# Designing a minibinder against a SufBD core domain

An aspartate in an acidic loop between two β-strands is the landmark of this binding site. The target is a SUF system FeS cluster assembly SufBD core domain-containing protein from the Patescibacteria group.

Target sequence: MTEITKKITITDSEIVKLTEPGNYLIELTKPEATAEIFGSFSVSGEERAKIIVTIHHKAPQTLAKTNLRGVARDKAHLSFSGKIIIDEHCGSTNSFLTERILLLSDTATAEAIPDLEILSDDVKCSHAASVSSIPAEQLFYLMSRGISKAEAEKLIVAGFLRLD

Starting minibinder, 79 residues: MRRLELSVDVERLTDDPDRPALRVTIRRRSAILVTVTVTLPPGWRAAEISRDRDVTVTAGRATLTASGDGTVTVIFVKD

This is the structural model for those sequences.
């Protein structure tokens, strides 16, 4: 299955929200450009979704902060594939990519695949990924306050995805 | 429930422009097998590798394929 890459060019300071699964290329092309990239995704049933995000630093003194969050339930599968590319001669560049997936069922599956290509030496970057189950303590705390399990999960998911 | 916590950090070790070095740190806590690839500039090579045998390092590239808990550190230097 081949998807068209959605290209976003950052020349100054931008906030980018990714709303659908797909293949994204975010390019920082001017010195001192900054980007904050956010994506929240939820899959259920037997859905399979893949989000590919490439953060490409093509100029020095650039900053990108990327935060991808996902929830998978039932028998669904969610895949995050994130890549940080920092070109040659792009010093004083910082890039931070965080991927978090919450599994709400024993049968849901997920993956988070980091890839880094660092062609400049004056950089700081990190790529963090996690896949975990719903926190049992948080769930039981809410239920002890009289909230049903279904509603407690809904609250935890909303907070996790920032869907207040 | 399957759990994965993974971080890959790349940072410059020295201010000396004649002796540049980059530290790649891979920290994991994983119930499943993970693969991480970090590619560095042409001319960089691995000079030090932590004693974790799950890392394959070639000219300017580090690949970790492992499960369980651990921290791997690779120091890359430029010829």
């Amino acid at each position: 299955m081949t998807e068209i890459t959605k290209k976003i060019t950052i020349t100054d300071s931008e906030i980018v929200k990714l709303t659908e699964p797909g293949n994204y290329l975010i390019e920082l092309t001017k010195p001192e450009a900054t980007a904050e990239i956010f994506g929240s995704f939820s899959v259920s049933g037997e859905e399979r979704a893949k989000i590919i995000v490439t953060i490409h630093h093509k100029a020095p003194q650039t900053l990108a902060k990327t935060n991808l969050r996902g929830v998978a339930r039932d028998k669904a599968h969610l895949s995050f594939s994130g890549k940080i590319i920092i070109d040659e001669h792009c010093g004083s560049t910082n890039s931070f990519l965080t991927e978090r997936i919450l599994l709400l069922s024993d049968t849901a599956t997920a993956e988070a695949i980091p890839d880094l290509e660092i062609l400049s030496d004056d950089v700081k970057c990190s790529h963090a990924a996690s896949v975990s189950s719903i926190p049992a303590e948080q769930l039981f705390y809410l239920m002890s306050r009289g909230i049903s399990k279904a509603e407690a999960e809904k609250l935890i998911v909303a907070g996790f995805l920032r869907l207040d | 429930m399957r759990r994965l916590e993974l971080s890959v950090d790349v940072e410059r070790l020295t201010d000396d422009p004649d002796r540049p070095a980059l530290r790649v740190t891979i920290r994991r806590r994983s119930a499943i097998l993970v693969t991480v690839t970090v590619t560095l500039p042409p001319g960089w090579r691995a000079a030090e590798i932590s004693r974790d045998r799950d890392v394959t390092v070639t000219a300017g590239r580090a690949t970790l394929t492992a499960s369980g808990d651990g921290t791997v550190t690779v120091i890359f230097v430029k010829d």

Every structure and binding effect described here is computed, not measured.

In the starting model, binder strand 1 pairs with the target from Cys125 to Val131, and strand 3 pairs with target Leu116 and Ile118. The landmark, target Asp121, lies in the connecting loop. All mutations are in the binder, and each variant is built on and compared with the current lead, the best design so far.

## Variant 1

Problem: For p.Arg3Tyr with p.Leu6Ile, in which direction, if any, does binding change?

Solution: Upward: predicted binding improves, and both mutations enter the current lead. In strand 1, Ile6 keeps leucine's contact with target Pro114 and its backbone hydrogen bond to target Ala129, and now also rests against that alanine. Tyr3, like the arginine before it, only grazes target Val131. This comparison alone cannot divide the credit.

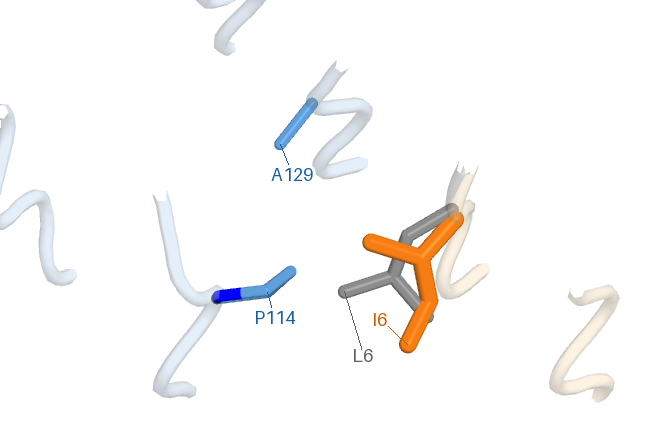
Mutation p.Leu6Ile, with the old side chain gray, the new one orange, and target Pro114 and Ala129 blue. In every panel, a dashed line is a polar contact in that particular model; only those that persist from model to model count as bonds in the text.

## Variant 2

Problem: Do p.Asp9Tyr, p.Glu11Tyr, p.Thr39Leu and p.Trp44His confer improved recognition of the target?

Solution: No, predicted recognition worsens, and the current lead stays. Tyr9 trades a hydrogen bond to target Ser126 for simple packing, while Tyr11 settles against target Lys124. Leu39 keeps threonine's contacts, and His44 adds a hydrogen bond to target Asp121. Despite some gains elsewhere, binder Ile6, Ser7 and Arg12 lose packing, suggesting that strand 1 sits less well.

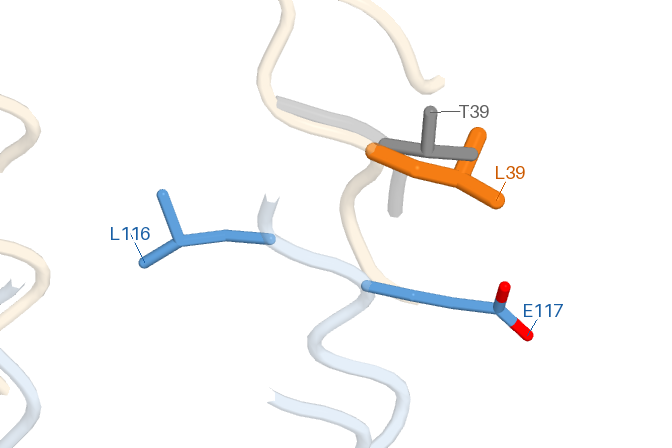
Mutation p.Thr39Leu beside target Leu116 and Glu117.

## Variant 3

Problem: Is the variant with p.Val10Ile and p.Thr39Glu a poorer binder than the current lead?

Solution: Yes, it is predicted to be poorer and is dropped. Ile10 shifts its packing from target Cys125 to Leu116 while still touching Ile118. In strand 3, Glu39 keeps the backbone pairing but brings a negative charge close to target Glu117. Repulsion is plausible, though either mutation could contribute.

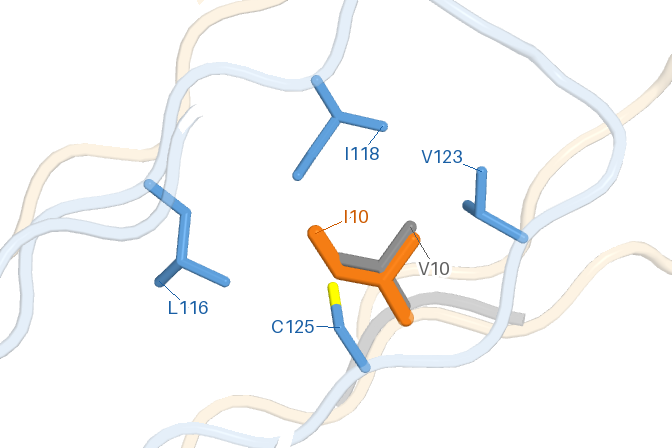
Mutation p.Val10Ile among target Leu116, Ile118, Val123 and Cys125.

## Variant 4

Problem: Is p.Thr39Asp bad news for binding?

Solution: Yes, predicted binding suffers, so Thr39 stays. Aspartate preserves the backbone hydrogen bonds to target Leu116 and Ile118 and still lies against Glu117, but its carboxylate is near target Asp115. Neutral threonine probably suits this acidic stretch better.

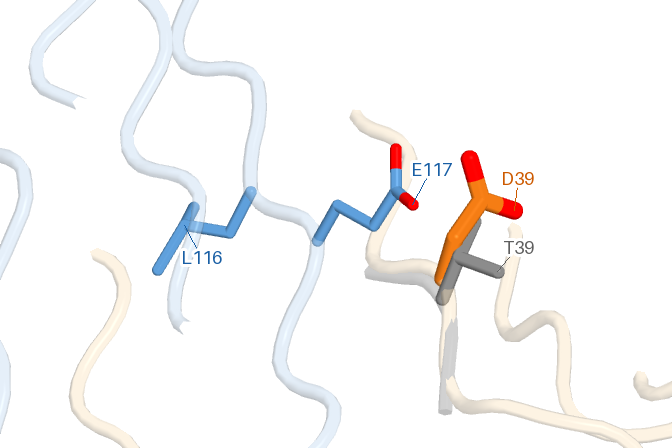
Mutation p.Thr39Asp beside target Leu116 and Glu117.

## Variant 5

Problem: Which word fits binding after p.Val10Met, stronger or weaker?

Solution: Weaker, by prediction, so Val10 stays. Methionine touches the same target residues, Ile118 and Cys125, and keeps the backbone bond, while binder Arg2 gains a hydrogen bond to the backbone of target Ser105. These contacts do not explain the loss. A flexible side chain may support the strand less well than compact, β-branched valine.

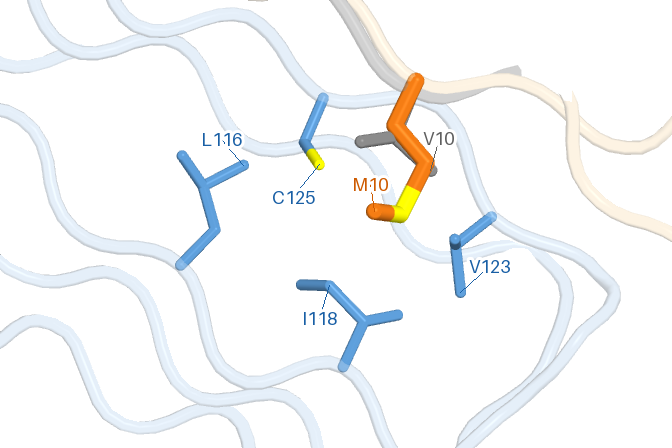
Mutation p.Val10Met among target Leu116, Ile118, Val123 and Cys125.

## Variant 6

Problem: Do p.Leu4Val, p.Ile6Leu, p.Leu22His and p.Thr37Val enhance binding?

Solution: No, they greatly reduce predicted binding and are discarded. In the current lead, Leu4 meets target Val131, Ile6 meets Pro114 and Ala129, Leu22 meets Asp121, and Thr37 pairs with Leu116. The variant cannot be placed reliably on the target, so which interactions fail is unknown.

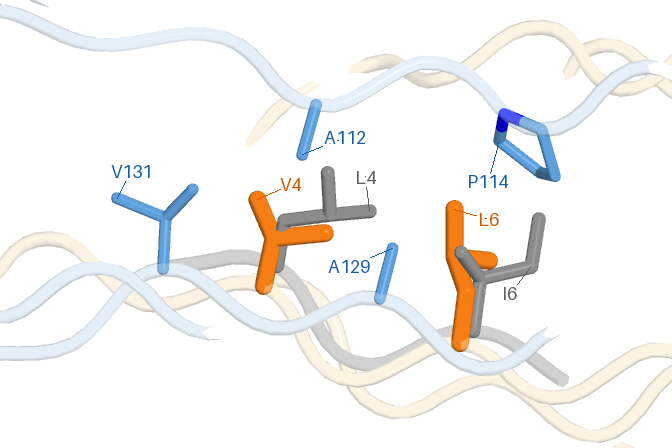
Mutations p.Ile6Leu and p.Leu4Val with target Ala112, Pro114, Ala129 and Val131.

## Variant 7

Problem: With p.Ser7Arg, p.Val8Glu, p.Pro20Ala and p.Leu40His, which way, if any, does binding move?

Solution: Sharply downward in the prediction, and none is kept. No dependable binding geometry emerges. In the current lead, Val8 nestles against target Pro114 and Leu116, and Leu40 against Ile118, so charged or polar replacements may spoil hydrophobic packing. The contacts of Ser7 with target Ala128 and Pro20 with target Asp121 are also at stake.

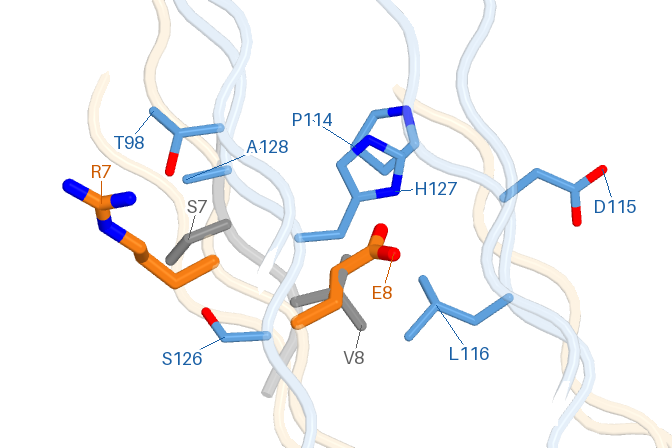
Mutations p.Val8Glu and p.Ser7Arg, laid onto the earlier design's pose, near target Pro114, Leu116, His127 and Ala128.

## Variant 8

Problem: Do p.Ser7Pro, p.Thr39Pro, p.Arg61Asp and p.Leu64Ala improve recognition of the target?

Solution: No, predicted recognition becomes far worse, and the current lead stands. The binder's placement is uncertain. Proline lacks an amide hydrogen and here enters both pairing strands, which probably disrupts them, particularly where Thr39 bonds to target Leu116 and Ile118. Arg61 and Leu64, in strand 6, have no lasting target contact, though replacing them could affect the fold.

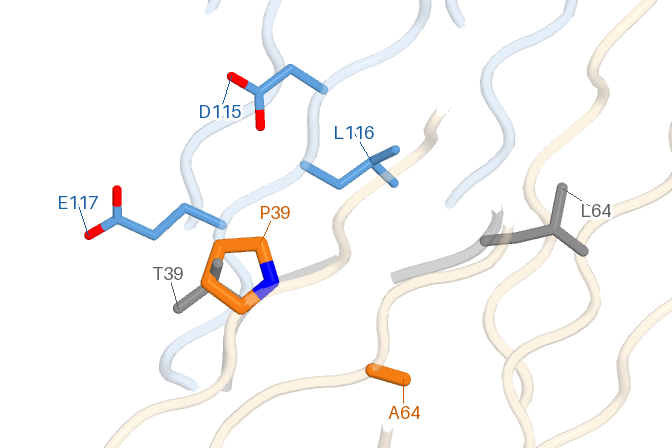
Mutations p.Thr39Pro and p.Leu64Ala, laid onto the earlier design's pose, with target Asp115, Leu116 and Glu117.

## Variant 9

Problem: Do p.Val10Ala and p.Pro20Asp make a poorer binder than the current lead?

Solution: Yes, a far poorer one by prediction, and both are dropped. Ala10 keeps its backbone bond but loses valine's packing against target Ile118 and Cys125. Asp20 puts a like charge beside target Asp121, where the loop proline rested. Binder Ile6 and Val38 also lose packing against target Ala129 and Leu116, respectively. Poorer filling and repulsion may both contribute.

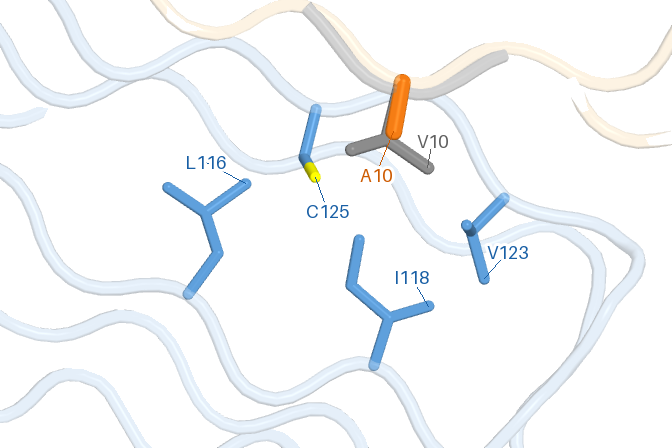
Mutation p.Val10Ala among target Leu116, Ile118, Val123 and Cys125.

## Variant 10

Problem: Is p.Ile6Leu bad news for binding?

Solution: No, the prediction is about neutral, and Ile6 stays. Leucine gives up packing against target Ala129 but retains the backbone bond and the Pro114 contact. This reversal points to Tyr3 as the likelier source of the gain in variant 1, although its faint contact does not show why.

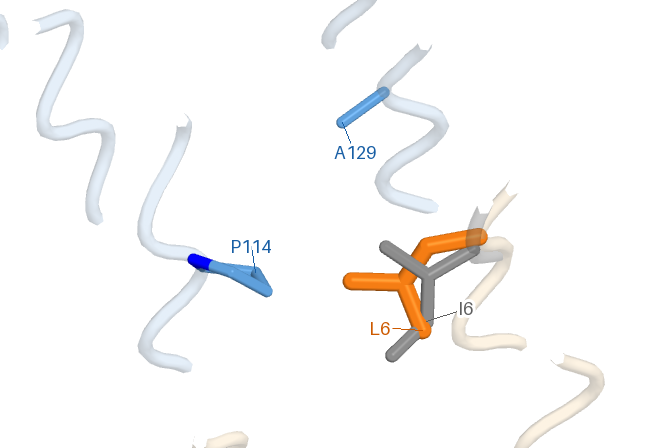
Mutation p.Ile6Leu beside target Pro114 and Ala129.

## Variant 11

Problem: Is binding with p.Trp44Phe stronger or weaker?

Solution: Stronger, as predicted, and Phe44 joins the current lead. Both rings reach from strand 4 to lie against target Asp121. Binder Pro41 gains packing against target Ile118 and Ser120, while Leu40 loses its Ile118 contact. The smaller, nonpolar ring may let this loop settle better, though the same Pro41 gains do not rescue variant 2.

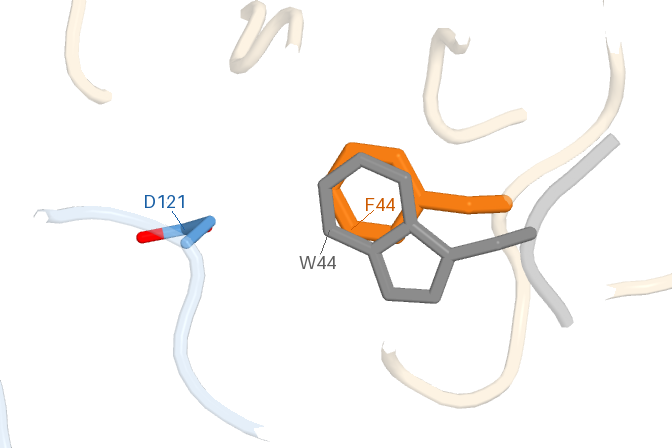
Mutation p.Trp44Phe beside target Asp121.

## Variant 12

Problem: Does p.Thr39Glu enhance binding?

Solution: No, it reduces predicted binding, so Thr39 remains. Backbone pairing and packing survive, but the new carboxylate sits close to target Glu117. Both acidic residues have now been tried alone here with the same result, which supports repulsion as the cause.

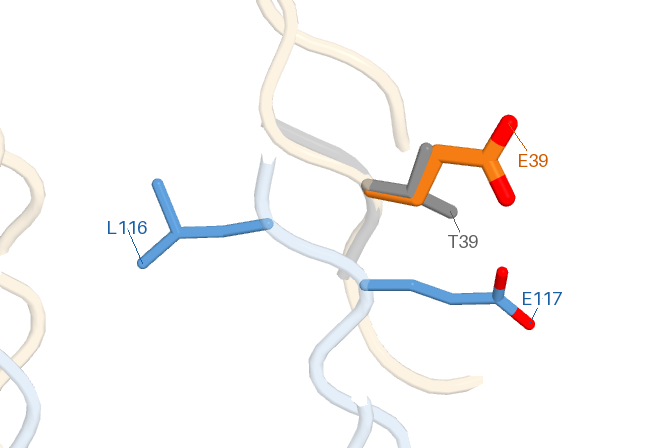
Mutation p.Thr39Glu beside target Leu116 and Glu117.

## Variant 13

Problem: For p.Ile49Val with p.Ser67Ala, what is the direction of any change in binding?

Solution: There is no clear predicted change, and neither is kept. Position 49 in strand 4 and position 67 in a loop make no persistent target contact before or after, so these modest trims appear tolerated.

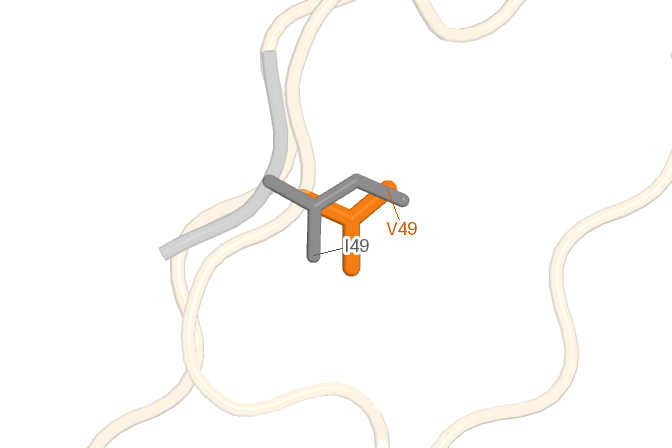
Mutation p.Ile49Val, with no target residue near enough to draw.

## Variant 14

Problem: Do p.Arg2Lys, p.Val36Arg, p.Val38Ile and p.Phe44Tyr confer improved recognition?

Solution: No, modelled recognition worsens, and the current lead holds. Lys2 loses arginine's hydrogen bonds to the target backbone at Ser105 and Ala108, along with its packing against Asp106. Arg36 and Ile38 still touch target Pro114 and Leu116, respectively. Tyr44 adds a hydrogen bond to target Asp121, from which binder Pro20 withdraws. The lost arginine bonds may matter, but no mutation is isolated.

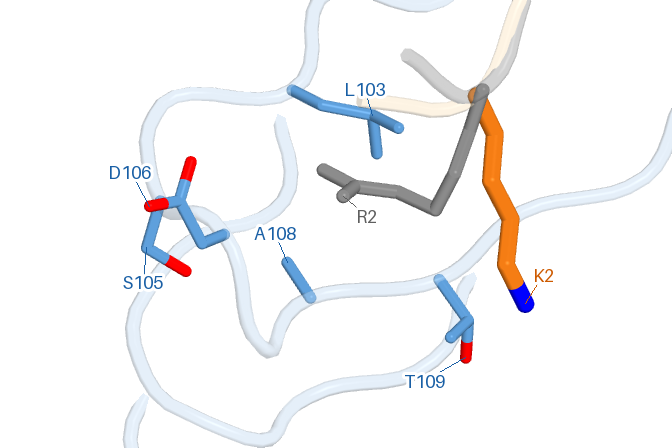
Mutation p.Arg2Lys near target Leu103, Ser105, Asp106 and Ala108.

## Variant 15

Problem: Is the variant with p.Leu4Ile and p.Asp9Ser a poorer binder than the current lead?

Solution: Yes, it is computed to be poorer and is set aside. Ile4 keeps leucine's contacts with target Val131, while Ser9 touches target Ser126 without aspartate's hydrogen bond. Binder Val10 gains packing, but Ser7 and Val38 lose it. Variant 2 also loses the Ser126 bond, which hints at its value without proving it.

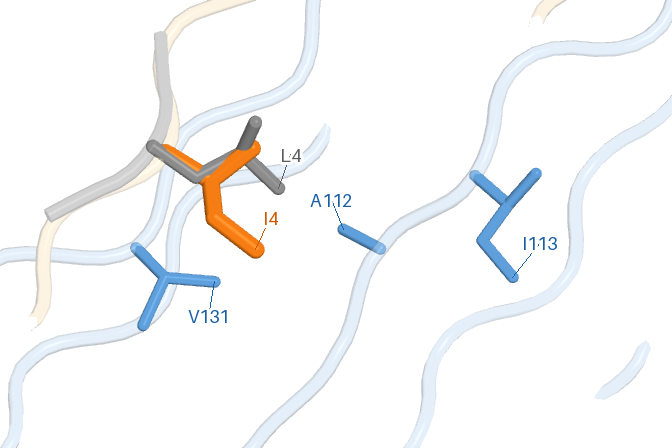
Mutation p.Leu4Ile near target Ala112, Ile113 and Val131.

## Variant 16

Problem: Are p.Thr25Ile, p.Arg28Leu, p.Ala62Val and p.Thr65Ser bad news for binding?

Solution: No, good news: predicted binding rises, and all four are kept. These positions in strands 2 and 6 form no consistent target contacts in either design, so the interface does not explain the gain. Strand-favoring isoleucine and valine might steady the fold, but the credit belongs to the set.

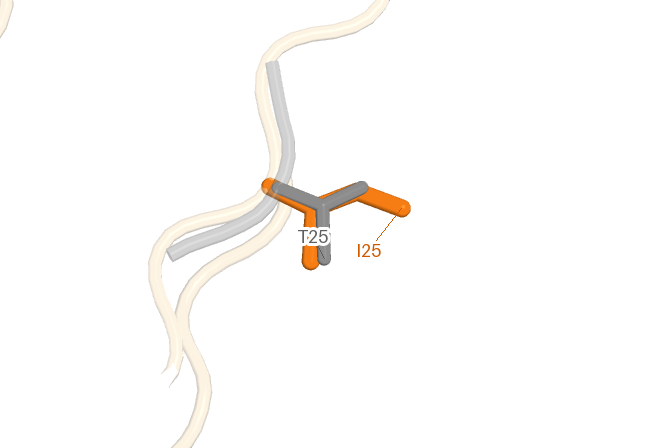
Mutation p.Thr25Ile, with no target residue near enough to draw.

## The resulting design

Variant 16 is the best overall and is predicted to bind far better than the start, with a confidently modelled interface. It carries p.Arg3Tyr, p.Leu6Ile, p.Thr25Ile, p.Arg28Leu, p.Trp44Phe, p.Ala62Val and p.Thr65Ser.

Final sequence: MRYLEISVDVERLTDDPDRPALRVIIRLRSAILVTVTVTLPPGFRAAEISRDRDVTVTAGRVTLSASGDGTVTVIFVKD

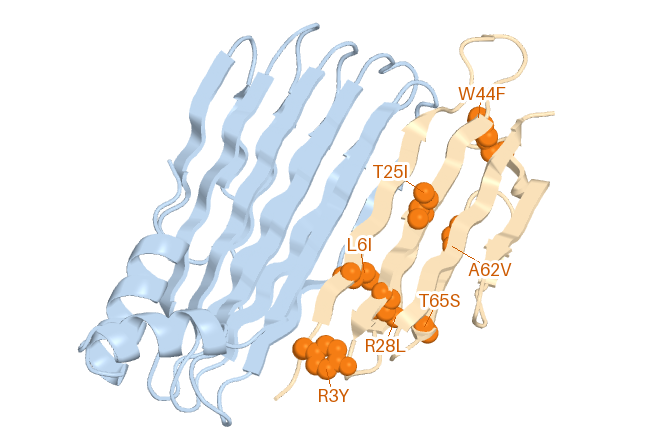
The final complex, with the target pale blue, the binder pale orange, and side chains that differ from the start as orange spheres.

## What this target wants

The predictions favor a binder that pairs with both target strands, through the backbones of binder residues 4, 6, 8, 10 and 12 on one side and 37 and 39 on the other. Hydrophobic side chains accompany this pairing: Leu4 against target Val131, isoleucine or leucine at 6 against Pro114, and Val8 against Pro114 and Leu116. Valine is favored over methionine at 10, and Asp9 appears worth keeping for its bond to target Ser126.

Around target Asp121, the favored design has a salt bridge from Arg12 and packing from Pro20, Leu22 and Phe44, where phenylalanine outperforms tryptophan. Tyr3 and the combined changes in strands 2 and 6 also seem helpful, despite little or no target contact.

The clearest thing to avoid is an acidic side chain at binder position 39, where neutral threonine is favored beside target Asp115 and Glu117. With less certainty, because these come in combinations, the predictions also argue against proline in the pairing strands, glutamate at 8, alanine at 10 and aspartate at 20.